Student: The target is a flowering-plant 4-coumarate--CoA ligase, possibly just one domain of it, and the binder is a 71-residue minibinder.

Target: FVVDRLKELIKYKAYQQVAPVELELILQSLPEIFDAAVMPYPHEEAGEIPMALVVRQPGSKITEAQIMEHVAKQVAPYKKVRKVLFIDSIPRSPAGKILRRQLSSHLSRL

Starting binder: MSAERRRAARRRLERISRRILERLRYFPSEELAESVARLMIEKLRSQGFLDLERRFRREAERILRERRRRQ

Predicted complex (target, then binder):
Amino acid sequence: FVVDRLKELIKYKAYQQVAPVELELILQSLPEIFDAAVMPYPHEEAGEIPMALVVRQPGSKITEAQIMEHVAKQVAPYKKVRKVLFIDSIPRSPAGKILRRQLSSHLSRL
Amino acid sequence: MSAERRRAARRRLERISRRILERLRYFPSEELAESVARLMIEKLRSQGFLDLERRFRREAERILRERRRRQ
């Protein structure tokens, strides 16, 4: 169990590691969010920062700032989501696994 | 929403619910674990998935009680 958490870590500032699944579940629990994925985003000073890819519920007006504030209230500073992108959908296998390669392809089109 | 899209949404929420339950005792604080569980209950209820909400709430409350007793 602990091994799985280590394999999923985002390496923030080389010595601090962030579990994408923890942030994903915080985001996915929000009624205003239909779906979310968290992935590393390159950062000049930090190496990698947590980026959230968010699909809003239809009709939701939730903003990037509100999402970032929600997470910031609940996690240690190094775990903060520091970038948010709104997207139309998160590609998943039939079993529900996020298809990370397809997600990266979507980002290259932004 | 079409019936097909609603069934897909149900399956997605069921998977998310299961993943939350698997991790609920391992969130770093009681406050975070309780917040995540409460928000997910609200989400399931507001989207009309009342059988999923009832099952999730029952299991989440069990896990949160167990987590508190170990503190």
């Amino acid at each position: 169990f602990v091994v799985d958490r280590l394999k999923e870590l985002i390496k923030y500032k080389a010595y601090q590691q962030v579990a994408p699944v923890e942030l994903e579940l915080i985001l996915q629990s929000l009624p205003e969010i239909f779906d979310a994925a968290v992935m590393p985003y390159p950062h000049e000073e930090a190496g990698e920062i947590p980026m959230a890819l968010v699909v809003r519920q239809p009709g939701s007006k939730i903003t990037e700032a509100q999402i970032m504030e929600h997470v910031a209230k609940q996690v240690a500073p190094y775990k903060k989501v520091r970038k948010v992108l709104f997207i139309d959908s998160i590609p998943r296998s039939p079993a529900g696994k996020i298809l990370r390669r397809q997600l990266s392809s979507h980002l290259s089109r932004l | 929403m079409s019936a097909e899209r609603r069934r897909a949404a149900r399956r997605r929420l069921e998977r998310i619910s299961r993943r939350i339950l698997e991790r609920l005792r391992y969130f770093p604080s009681e406050e975070l674990a309780e917040s995540v569980a409460r928000l997910m209950i609200e989400k399931l209820r507001s989207q009309g998935f009342l059988d999923l909400e009832r099952r999730f709430r029952r299991e989440a409350e069990r896990i949160l009680r167990e987590r508190r007793r170990r503190q």

Where is the site?

Tutor: It centres on the target helix running through V21, E22, L25, I26 and S29, with H70, Q74, P31 and F34 nearby. Every structure and outcome here is computed, with no affinity measurements behind it. Each mutant is compared with the template, the best design so far.

Student: What does I16S do in the binder's first helix?

Tutor: It is predicted to be very harmful. I16 only grazes target Q28, yet with serine no reliable pose emerges. That contact explains little; perhaps isoleucine supports the binder's own fold.

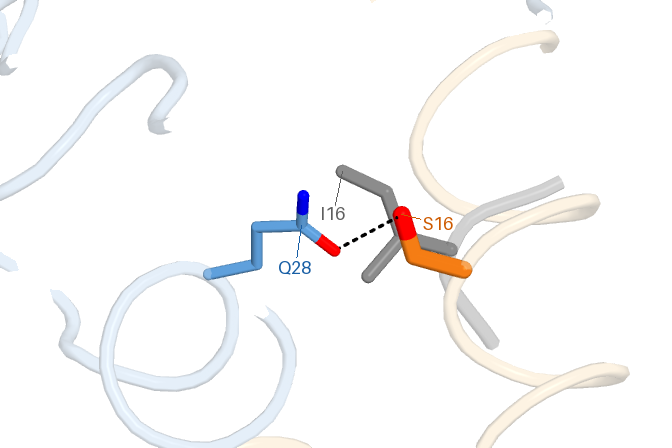
Position 16 (I16S) near target Q28, with the old side chain gray, the new one orange and target residues blue. Throughout, dashed lines are the polar contacts of just the one model drawn; the text goes by what most predictions agree on, which may be fewer bonds.

Student: And R23F with Y26H, along the same helix?

Tutor: This mutant is expected to be a stronger binder and becomes the template. R23 lay against target V21 and L25; F23 keeps both and adds E22. Y26 touched target F1, whereas H26 has no lasting partner. An aromatic ring plausibly suits that greasy patch, but neither edit can take the credit alone.

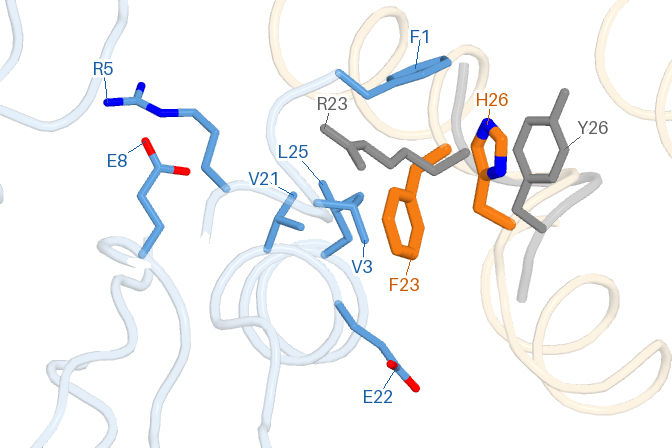
R23F and Y26H with target F1, V21, E22 and L25.

Student: What about L32S, in the second helix?

Tutor: The predicted effect is strongly positive, so it is carried forward. L32 pressed against target I26 and Q74, while serine just brushes them and E22. Binder E42 also gains contact with target P31. The smaller side chain may let the helix settle better.

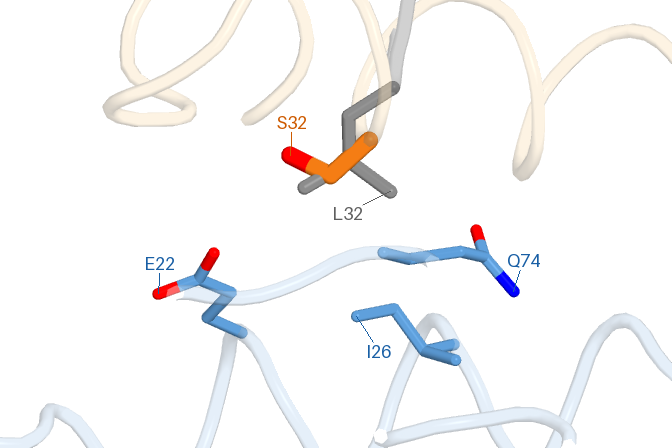
L32S beside target E22, I26 and Q74.

Student: How does V36D fare, a turn further along?

Tutor: It is predicted to be severely damaging. V36 rests on target I26, and with aspartate there is no dependable pose. Burying a charge against that hydrophobic side chain is probably costly.

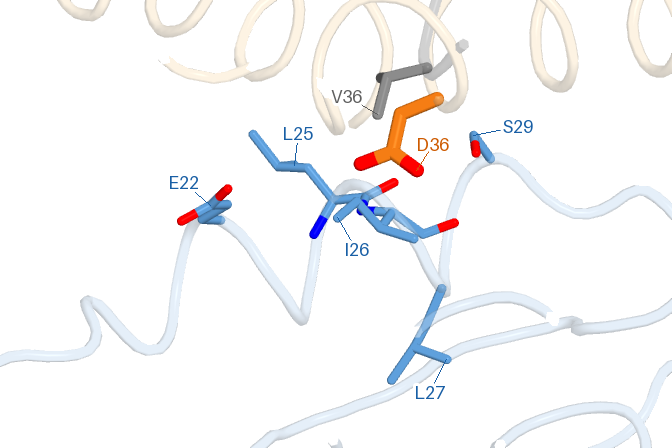
V36D, laid onto the earlier pose, near target L25, I26 and S29.

Student: Suppose it is V36I, together with S35T?

Tutor: The pair is expected to hurt badly. T35 keeps serine's hydrogen bond to target Q74, and I36 reaches target L25 as well as I26. Binder S32 and K43 gain contacts too, but F23, F27 and P28 lose theirs with target V21, L25 and E22, respectively. Added bulk may lever that part of the binder away.

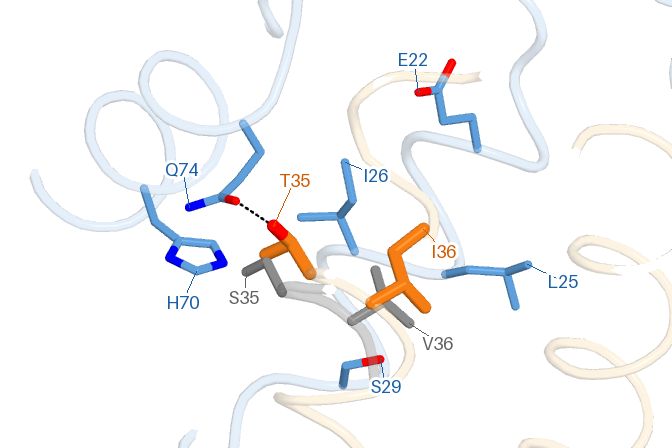
S35T and V36I with target L25, I26 and Q74.

Student: And S35T with M40F?

Tutor: That is predicted to be harmful. T35 touches target Q74 without the hydrogen bond, while F40 meets target S29 as methionine did. Binder R12 gains a salt bridge to target D35, but binder F27 loses target L25.

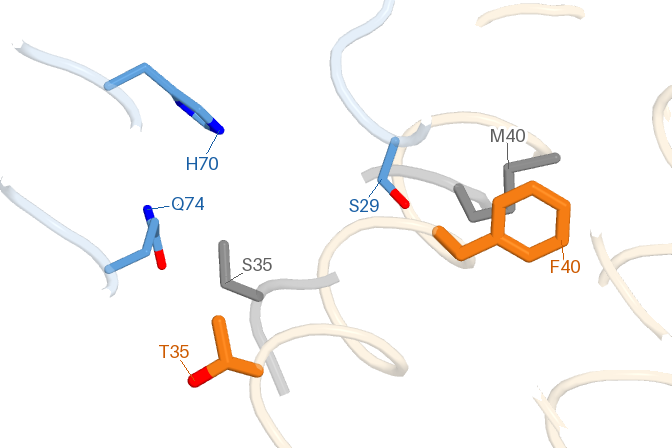
S35T and M40F near target S29, H70 and Q74.

Student: What does M40F do alone?

Tutor: It is predicted to be tolerated, with no gain, so the template stays. The ring still lies on target S29. Binder F27 trades target L25 for I26, and binder L39 picks up target P31. Phenylalanine alone therefore doesn't account for the previous loss.

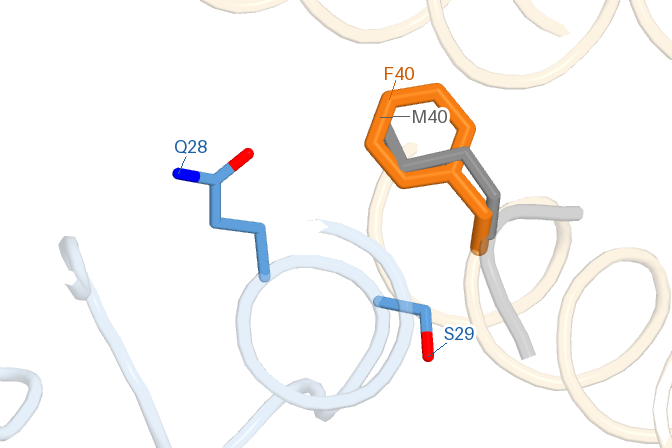
M40F beside target Q28 and S29.

Student: How about F23L?

Tutor: Expect a much weaker binder. F23 covers target V21 and L25, and with leucine no convincing pose is found. Both arginine and phenylalanine reach further, so length or a flat surface may matter beyond hydrophobicity.

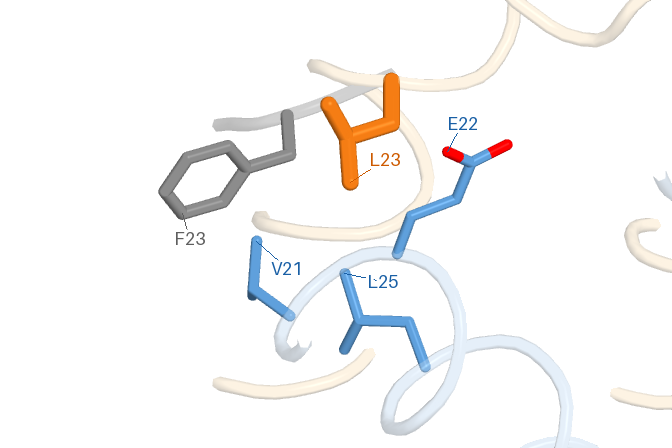
F23L with target V21, E22 and L25.

Student: What happens with L39D, in the second helix?

Tutor: It is predicted to be advantageous and joins the template. Aspartate keeps leucine's contact with target S29 and adds a hydrogen bond to target H70, while binder H26 now meets target F1. The carboxylate likely fits because it has a polar partner here.

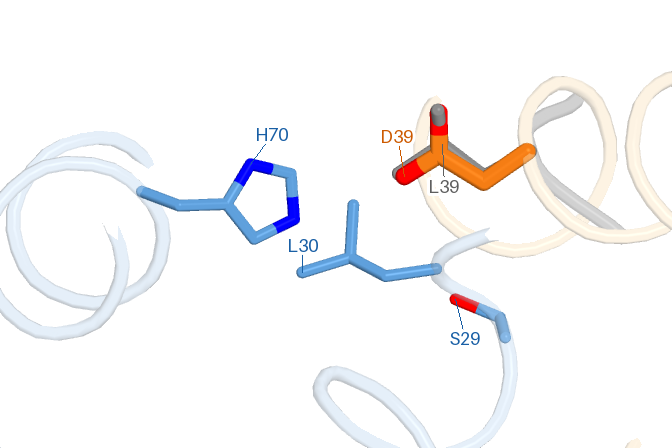
L39D near target S29, L30 and H70.

Student: And R12K with S32D?

Tutor: The predicted effect is strongly negative, with no trustworthy pose. R12 lay against target F34 and hydrogen-bonded to its backbone, while S32 skimmed target Q74. Lysine may not reproduce arginine's grip, or aspartate may be repelled by nearby target E22; either could be responsible.

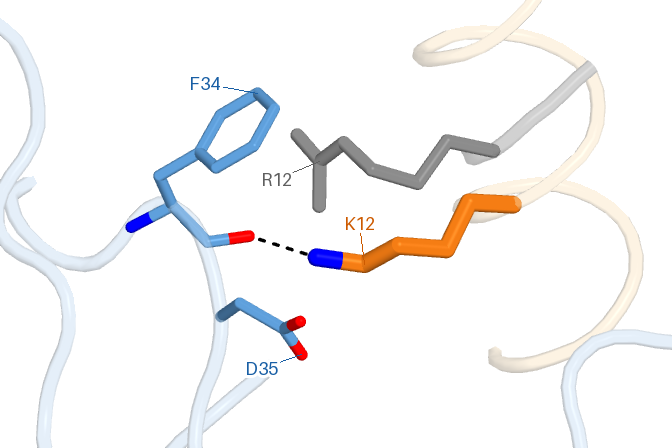
R12K beside target F34 and D35.

Student: What about I20L with E22Y, both in the first helix?

Tutor: Together they are expected to hurt. L20 touches target L25 as isoleucine did, and binder position 22 has no stable target contact either way. Binder F23 and H26 both lose target F1, which suggests a small shift of the helix.

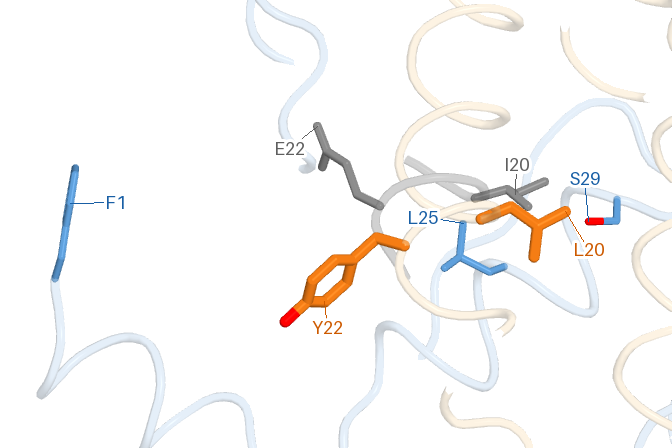
I20L and E22Y with target F1, L25 and S29.

Student: And E31Y with M40E, in the second?

Tutor: They are predicted to be highly damaging, leaving no credible pose. E31 only brushed target K73, and M40 lay on target S29. Losing a weak charge attraction could contribute, as could putting a charge where methionine sat.

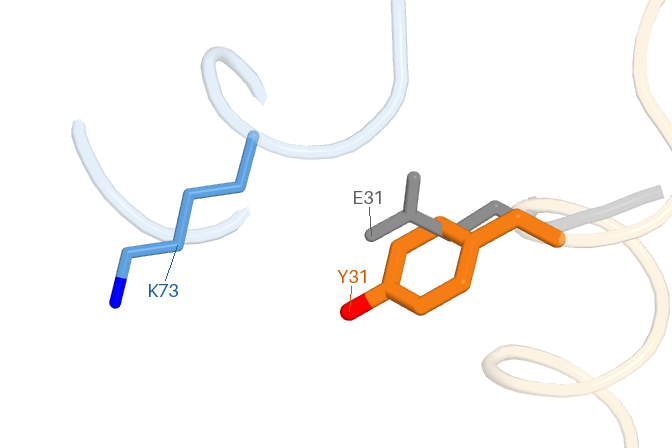
E31Y, laid onto the earlier pose, near target K73.

Student: How do R15Q and F27M fare?

Tutor: This mutant is expected to be a weaker binder. Q15, like R15, merely skims the target loop around A95 and G96. F27, in the binder's loop, rested on target E22 and L25, whereas M27 holds no consistent contact. The lost ring is the likelier cause, though it isn't isolated.

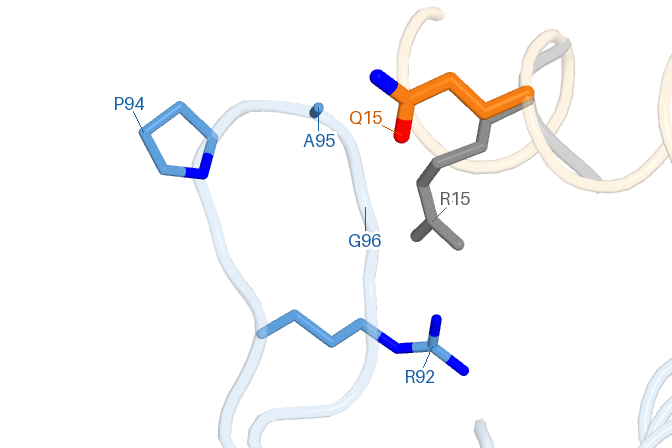
R15Q near target P94, A95 and G96.

Student: What about R19Y with S35D?

Tutor: They are predicted to be very harmful, and the binder takes a different pose. R19 lay on target L25, but Y19 meets target M39 and R100. D35 loses serine's hydrogen bond to target Q74. The new contacts apparently don't make up for the old arrangement.

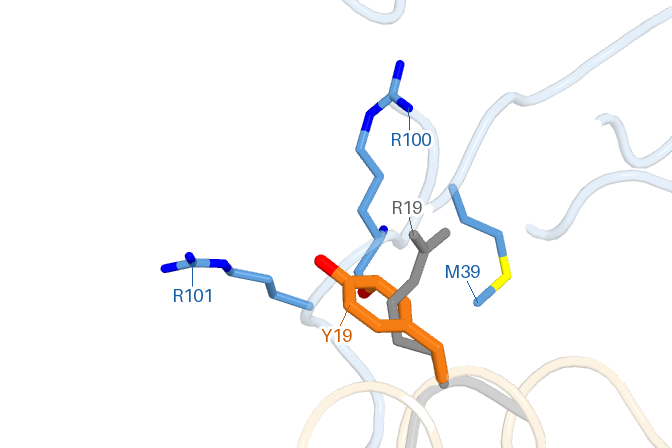
R19Y with target M39, R100 and R101, the old binder laid onto the new pose.

Student: And S35T by itself?

Tutor: It is predicted to be harmless but no better, and isn't kept. Threonine touches target Q74 without serine's hydrogen bond, so that bond looks dispensable. This points to V36I, or the combination, in their earlier large loss, although the template has since changed.

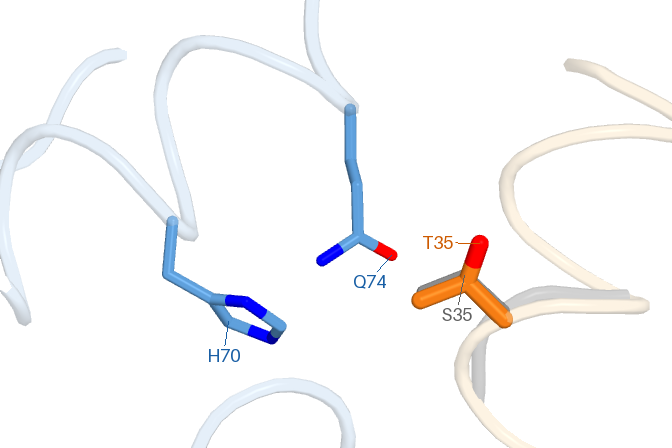
S35T beside target H70 and Q74.

Student: What do E22S and M40I do?

Tutor: The predicted effect is negative, and the pose changes. Binder position 22 still has no regular partner, while position 40 leaves target S29 for Y41 and P42. Isoleucine branches close to the backbone and may fit worse than methionine or phenylalanine, but E22S could contribute.

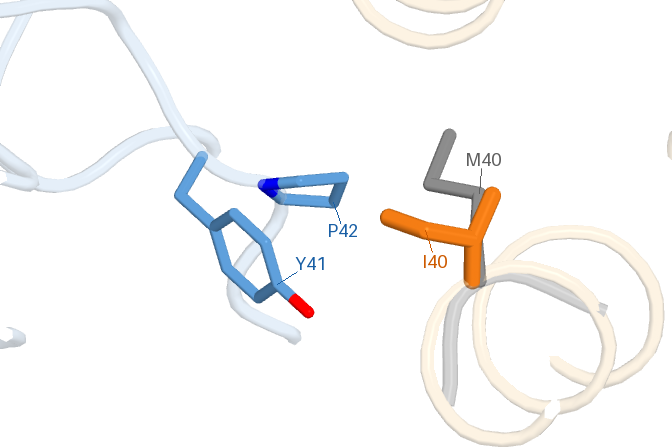
M40I with target Y41 and P42, the old binder laid onto the new pose.

Student: And Q47L, further along the second helix?

Tutor: It is expected to make little difference, so the template stands. Both side chains only graze target Q57. Binder H26 loses target F1 and binder F27 loses target L25, with no evident cost.

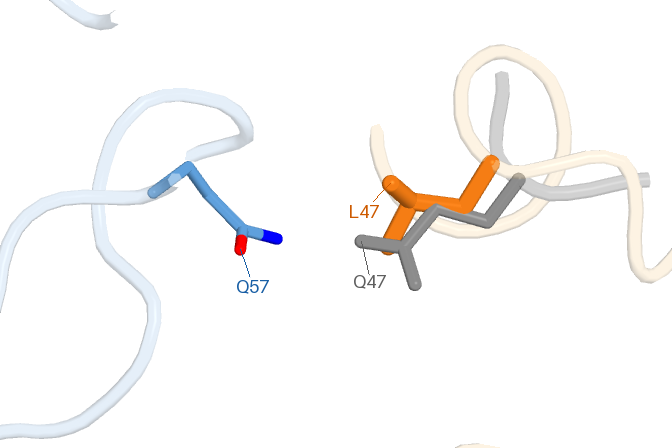
Q47L near target Q57.

Student: Which design comes out best overall?

Tutor: The one carrying R23F, Y26H, L32S and L39D. It is predicted to be a much stronger binder than the start, with a confidently modelled interface.

Final binder: MSAERRRAARRRLERISRRILEFLRHFPSEESAESVARDMIEKLRSQGFLDLERRFRREAERILRERRRRQ

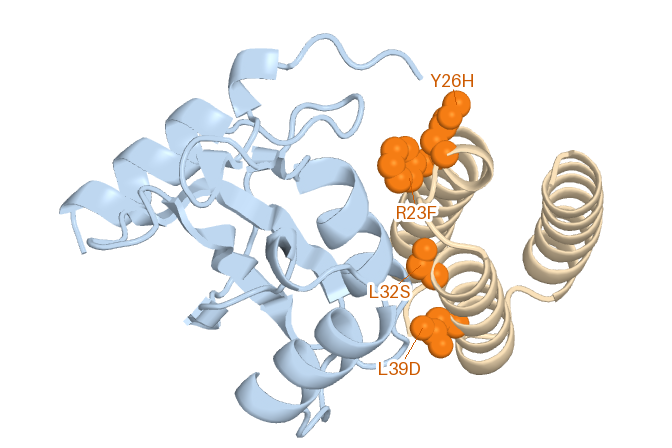
The final complex, with the target pale blue, the binder pale orange and side chains that differ from the start as orange spheres.

Student: So what does this target want from a binder?

Tutor: The predictions favor hydrophobic cover around target V21, L25 and I26, from binder I20, aromatic F23 and F27, and compact V36, with R19 and P28 alongside. They favor small serine at binder position 32, serine or threonine at 35 by target Q74, aspartate at 39 for target H70, and methionine or phenylalanine at 40 over target S29. Binder R12 bonds to the backbone of target F34, and binder K43 to that of target Q28, L30 and I33, though neither is changed alone.

On the binder, they argue against serine at 16, leucine at 23 and aspartate at 36. Extra bulk at 36 and acidic residues at 32, 35 or 40 also look risky, but that evidence comes only from paired edits.